# Mutating a minibinder against UPF0102 protein KKF03_03970

The target is UPF0102 protein KKF03_03970 from Patescibacteria bacterium: MNVPRESNLANSKKQKSPAPHMQVGMDGEAVALEYIRLLGYKLYAQNVRLGHNEIDIIAFDPENRILVFIEVKSLKKSFGDYSPLANFTHFKKKKLFRAVRKWVAKNEYEEGYRVDLICVVGGKVSEHFKAITFE

The starting minibinder is: MPGIFLEAFYFPFRGEPLRVVIVVDDDGDEPPDVVVSLRLPDGRTYKDLEKELEARIRAAARGKSIDEFMAIARRLVLEELARQ

In silico complex, binder last:
Amino acid sequence: MNVPRESNLANSKKQKSPAPHMQVGMDGEAVALEYIRLLGYKLYAQNVRLGHNEIDIIAFDPENRILVFIEVKSLKKSFGDYSPLANFTHFKKKKLFRAVRKWVAKNEYEEGYRVDLICVVGGKVSEHFKAITFE
Amino acid sequence: MPGIFLEAFYFPFRGEPLRVVIVVDDDGDEPPDVVVSLRLPDGRTYKDLEKELEARIRAAARGKSIDEFMAIARRLVLEELARQ
């Protein structure tokens, strides 16, 4: 399978096997990446900067044939009735959706897409909120 | 989304039709944010030049209206592509 159009750049996406003792405690983004891989999503890009904004993960969902822009929220522990969606403030959502709009514009992307939130707690995906919106 | 402005066109560049896209995001930050895409027909982009132009546009358009910002952005991109 061909890598996205960045193959002519020095930015190789090749993953090395980490040292055994460094596998412990994968960060939240790494946990989310493994999770979407197991869902069958195809990774397109990570940590994409769009001016002052950033998108954590861009992936393709082949079952629904759409791009998925993913925000990853990591917490050490769940705190009682604390909702991960409530912690995803209006300001943070606005920044994410503006980043997505700039990506779509920059790439002249005309197909379907959605925005998801993946919450990682204690090294595991605790929730995956699909198709969140911004009004 | 309010405050996002777009200009896109083709520019003949080194024998190929380069797709130029300029996106300006006026979300209240000063200066407005700008993203430039310089894409070949096969999908590759001139990433270093994109970043250089973005920085130059931000610097040159400081304190300008959005209309002036877009005009400066277009001019700087076209001037640089013509120099290459």

Every structure and binding outcome here is a computational prediction, and none comes from an assay.

## D33→G

The first candidate, D33→G, scores far below the starting design, our initial template. On the binder's third strand, D33 rests against target G51 and H52, hydrogen-bonds to the H52 backbone and forms a salt bridge with K102. Glycine has no side chain for these jobs, and the complex can no longer be modelled with confidence. The aspartate looks like an anchor, though glycine may also loosen the strand.

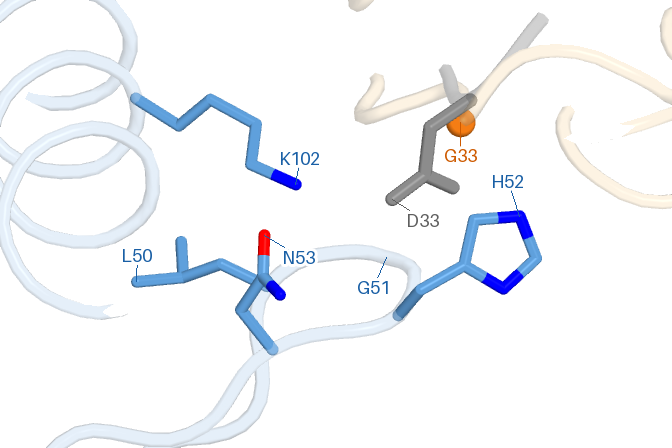
D33→G near target L50, G51, H52, N53 and K102, with the old side chain in gray, the new one in orange and target residues in blue. Each close-up shows one of several predicted models, with close polar atoms joined by dashes; a bond that most other predictions lack is treated as absent in the text.

## R19→K

With R19→K, on the binder's second strand, the candidate scores below the template. Arginine both lies against target E108 and pairs with its charge. Lysine keeps the salt bridge but loses the packing, and a new bridge from binder D29 to target K94 does not compensate. Arginine's broad, flat tip probably fits here better than lysine's small amine.

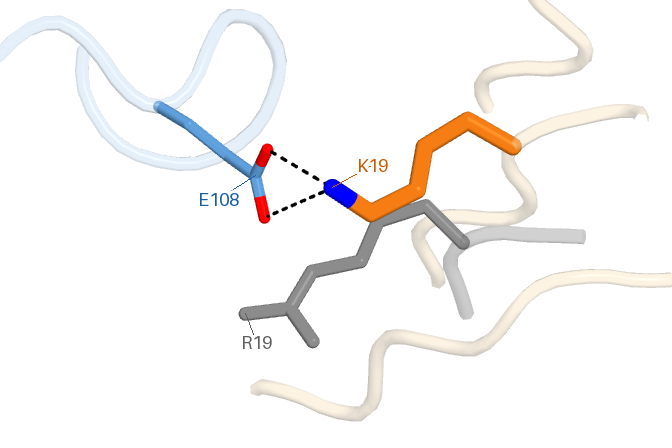
R19→K beside target E108.

## G43→N

G43→N leaves the design about level with the template. This binder loop glycine only grazes target R5, whereas asparagine settles against target P4. The bridge from binder D29 to target K94 appears too, but neither addition brings a clear benefit, so glycine stays.

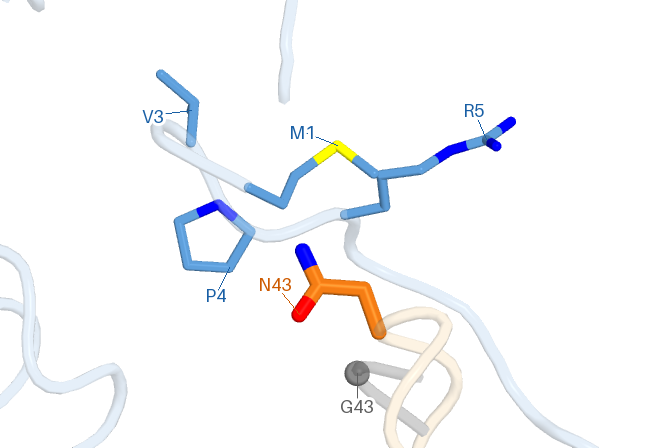
G43→N with target M1, V3, P4 and R5.

## M1→L

Mutating the binder's first residue, M1→L, makes little difference to the score. Methionine nestles against target F97, R98, R101 and F134, while leucine finds no lasting contact. Binder K47 and E50 also lose their salt bridges to target E6 and K106. Since so much can go at so little cost, these interactions seem dispensable.

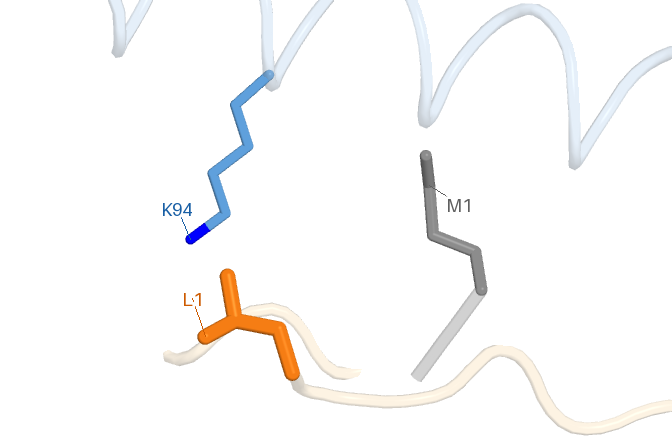
M1→L near target K94, with the old binder laid onto the new pose.

## D29→N

The D29→N candidate roughly ties with the template. In the loop before the binder's third strand, aspartate just brushes target H52, and the neutral asparagine sits more closely against it. Binder D33 gains a hydrogen bond to H52, while binder K47 loses its bridge to target E6. The charge at position 29 appears optional.

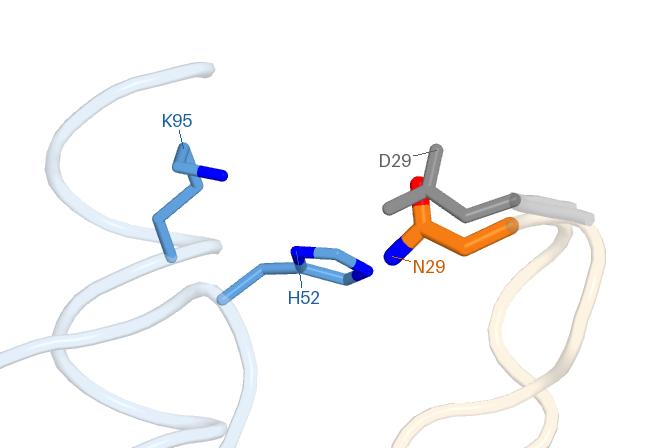
D29→N with target H52 and K95.

## R44→Y

R44→Y also scores about the same as the template. The binder's loop arginine has no steady partner, whereas the tyrosine ring leans on target S7. Binder D29 and E30 pick up salt bridges to target K94 and K95. The added contacts earn nothing clear, and the starting design remains the template.

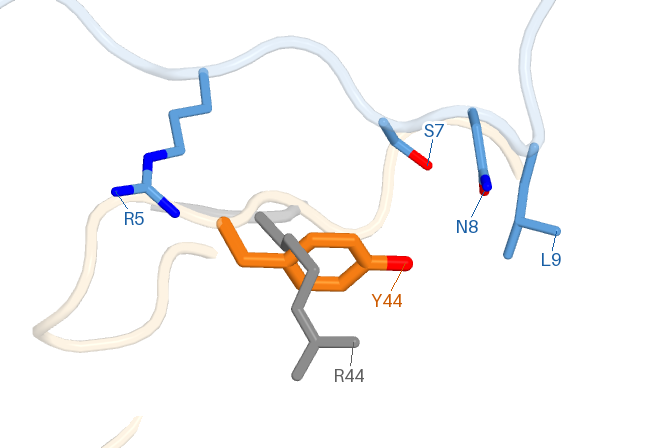
R44→Y with target R5, S7, N8 and L9.

## I4→D

On the binder's first strand, I4→D drops the score below the template's. Isoleucine lightly touches target R98 and R101. Aspartate presses against R101 and forms a salt bridge with it, as does binder D25. Binder D27 and D29 gain contacts with target K94, though binder K47 loses target E6.

These mostly attractive pairings do not explain the drop. One possibility is that aspartate, which generally suits strands poorly, unsettles a position that isoleucine supports well.

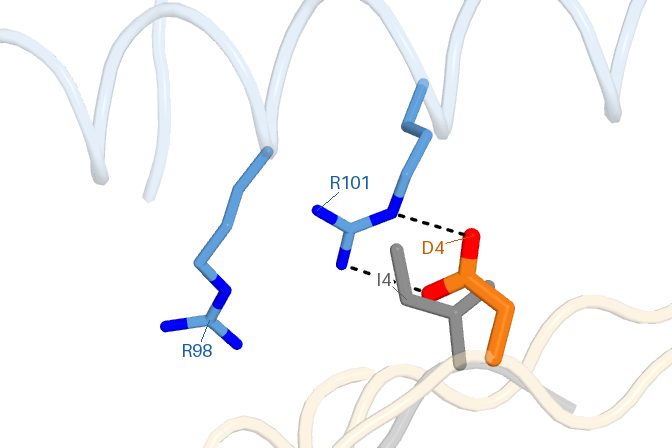
I4→D with target R98 and R101.

## V23→M

The V23→M candidate scores below the template. Valine, on the binder's second strand, fits against the small A105 of a target helix. The longer methionine reaches K102 and K106 instead, and nearby contacts suffer: binder V21 leaves target E108, binder V35 and E50 lose target K106, and binder R39 ends up near that lysine's like charge.

Binder D29 and E30 bridge to target K94 and K95, but that is not enough. The extra length probably disturbs how the sheet sits against the helix.

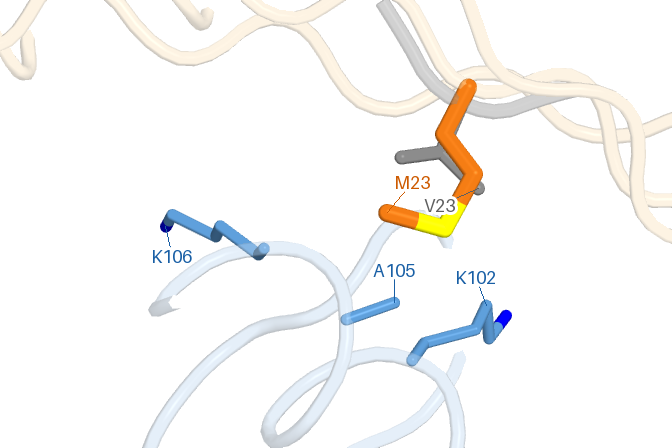
V23→M with target K102, A105 and K106, the old binder laid onto the new pose.

## R19→M

R19→M lands far below the template. Methionine keeps much of the binder arginine's length but cannot form its salt bridge to target E108, and no reliable binding arrangement emerges. Lysine costs less at this position, which suggests that the positive charge matters greatly.

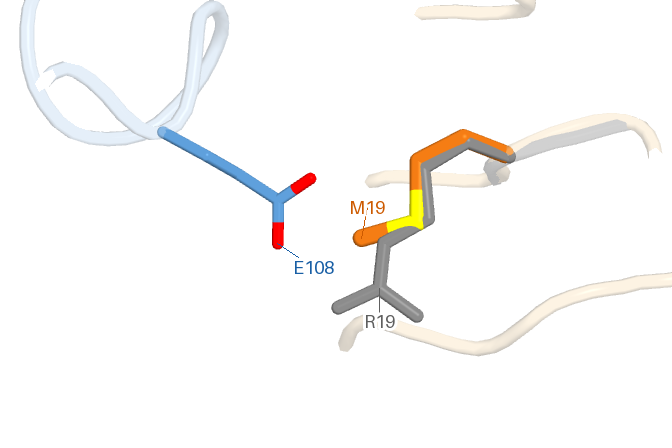
R19→M beside target E108, with the variant laid onto the earlier design's pose.

## R58→Q

With R58→Q, the candidate scores above the template and takes its place. Neither residue, on the binder's first helix, makes steady contact with the target. Elsewhere, binder D29 and E30 bridge to target K94 and K95, and the backbone of binder P31 hydrogen-bonds to target H52.

Those bridges also appear in candidates that do not improve, so they are an incomplete explanation. The effect is presumably indirect, perhaps because a less positive binder suits this lysine-rich surface.

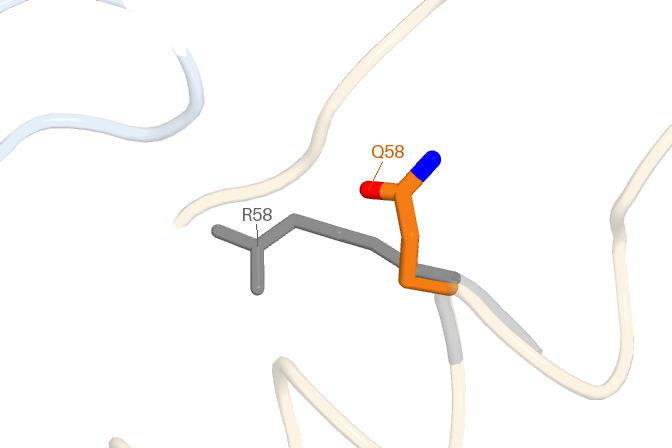
R58→Q, with the old binder laid onto the new pose and no target residue close enough to draw.

## E30→A

E30→A scores on a par with the new template and is not kept. The binder's loop glutamate pairs with target K95, while alanine only skims H52 and K95. Losing the bridge costs no clear ground, further evidence that it does not account for the benefit of R58→Q.

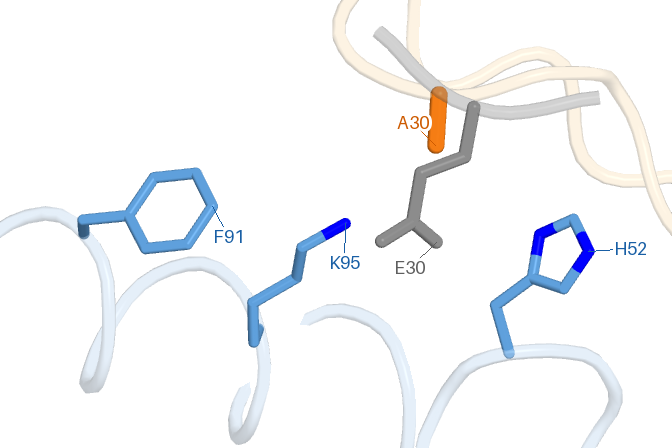
E30→A with target H52, F91 and K95.

## R44→K

The R44→K candidate falls below the template. Neither side chain holds a steady contact with the target from this binder loop, so the contacts leave the result unexplained. Tyrosine is tolerated here in the starting design, so a simple need for positive charge does not fit either.

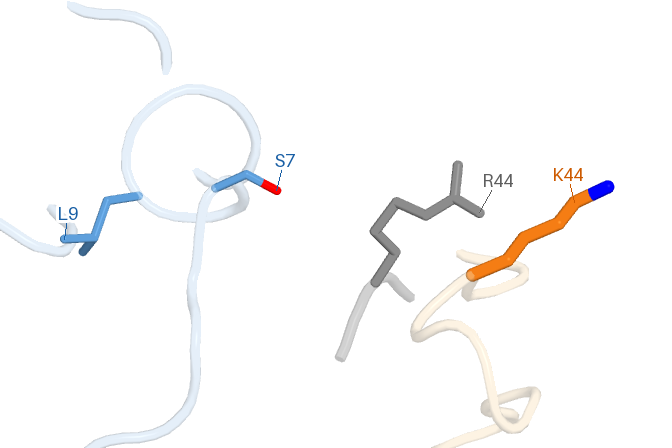
R44→K near target S7 and L9.

## V35→I

V35→I, on the binder's third strand, scores below the template. Valine sits against target L50 and K106, and isoleucine keeps both while also reaching K102. However, binder P31 loses its backbone hydrogen bond to target H52, and binder E50 its bridge to K106. Even one extra carbon seems to nudge the neighbors out of place.

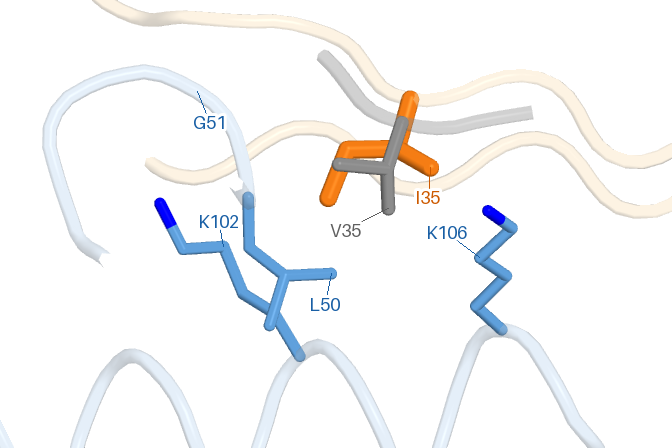
V35→I with target L50, G51, K102 and K106.

## R19→V

R19→V puts the candidate far below the template. Valine suits a strand, but has neither the reach nor the charge that the binder's arginine offers target E108. As with methionine, the placement of the binder becomes uncertain. All the mutations at this position point to a need for positive charge, preferably from arginine.

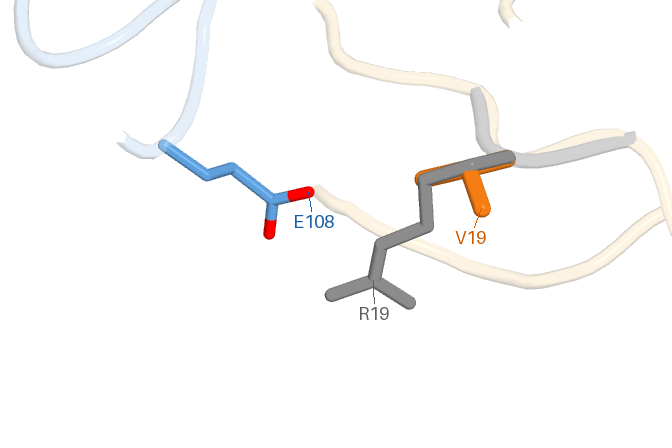
R19→V beside target E108, with the variant laid onto the earlier design's pose.

## D48→S

The score is essentially unchanged by D48→S. Neither aspartate nor serine engages the target consistently from this spot on the binder's first helix. The side chain seems to matter little, and the template keeps D48.

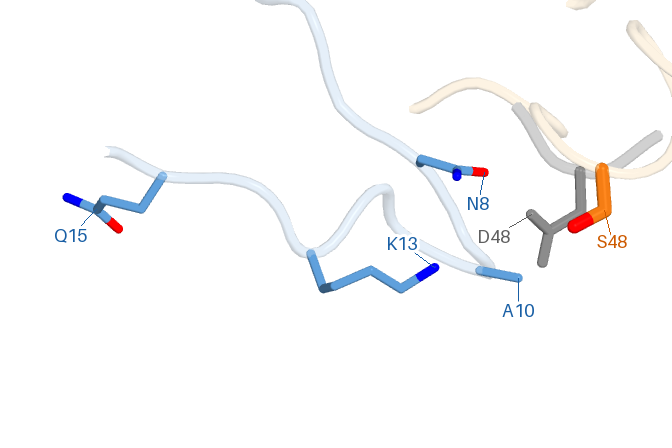
D48→S near target N8, A10, K13 and Q15.

## S37→G

The S37→G candidate scores above the template and replaces it, keeping R58→Q. Serine on the binder's third strand lies against target K106, which glycine hardly touches. In exchange, binder R39 gains a hydrogen bond to the K106 backbone and a salt bridge with target E108. Removing the side chain plausibly makes room for R39 to engage the end of the target helix.

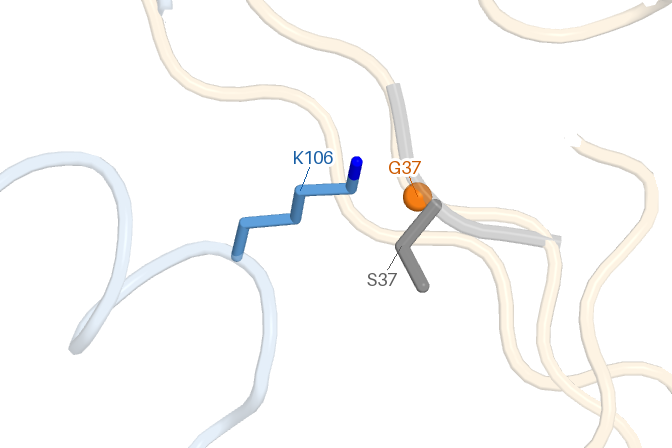
S37→G beside target K106.

## L6→K

L6→K scores above the template and is carried forward. Leucine on the binder's first strand only brushes target A105. Lysine stretches along target E108 and forms a salt bridge with it, while the backbone of binder K47 gains a hydrogen bond to target N8. Lysine's long chain and charged tip likely let it join binder R19 and R39 around that glutamate.

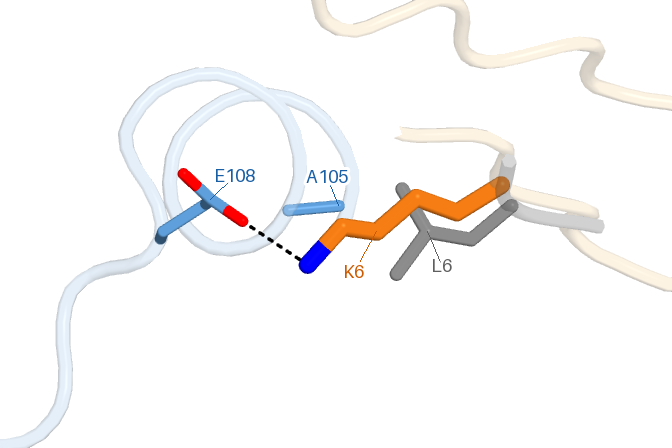
L6→K with target A105 and E108.

## The final design

The best design combines R58→Q, S37→G and L6→K, and scores far above the starting minibinder, with a confidently predicted interface: MPGIFKEAFYFPFRGEPLRVVIVVDDDGDEPPDVVVGLRLPDGRTYKDLEKELEARIQAAARGKSIDEFMAIARRLVLEELARQ

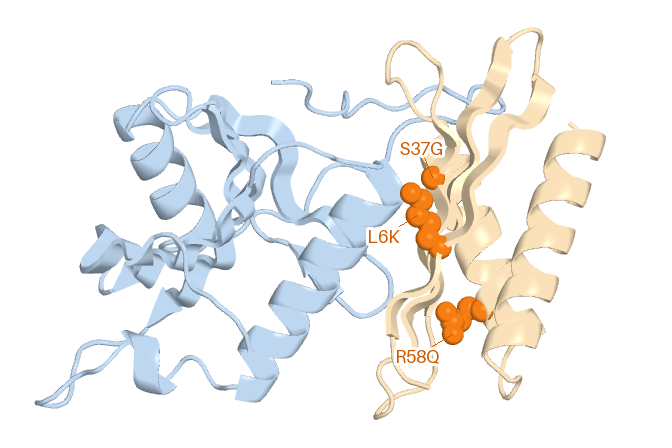
The whole final complex, with the target in pale blue, the binder in pale orange and side chains that differ from the start as orange spheres.

## What this target wants from a binder

The predictions favor positive charge around target E108. That means arginine at binder position 19, supported by K6 and R39. Neutral replacements for R19 are very costly, and even lysine falls short.

Facing the target's basic helix, they favor acidic residues, above all binder D33, which links target K102 to the H52 backbone. Binder D25 also pairs with target R98 and K102, though it is never mutated. The charges at binder positions 29 and 30 each look optional, and aspartate in place of I4 does worse despite its salt bridge.

Between these charged groups, the models prefer compact side chains: valine at binder positions 23 and 35, against target A105, K106 and L50, and glycine at 37. Extra bulk at 23 or 35 is best avoided.

Binder residues 44 to 48 also meet the target's N-terminal loop around E6 to L9, but added packing on that loop from positions 43 and 44 brings no clear predicted gain. Finally, the predictions favor glutamine over arginine at binder position 58 and arginine over lysine at 44, for reasons the contacts do not settle.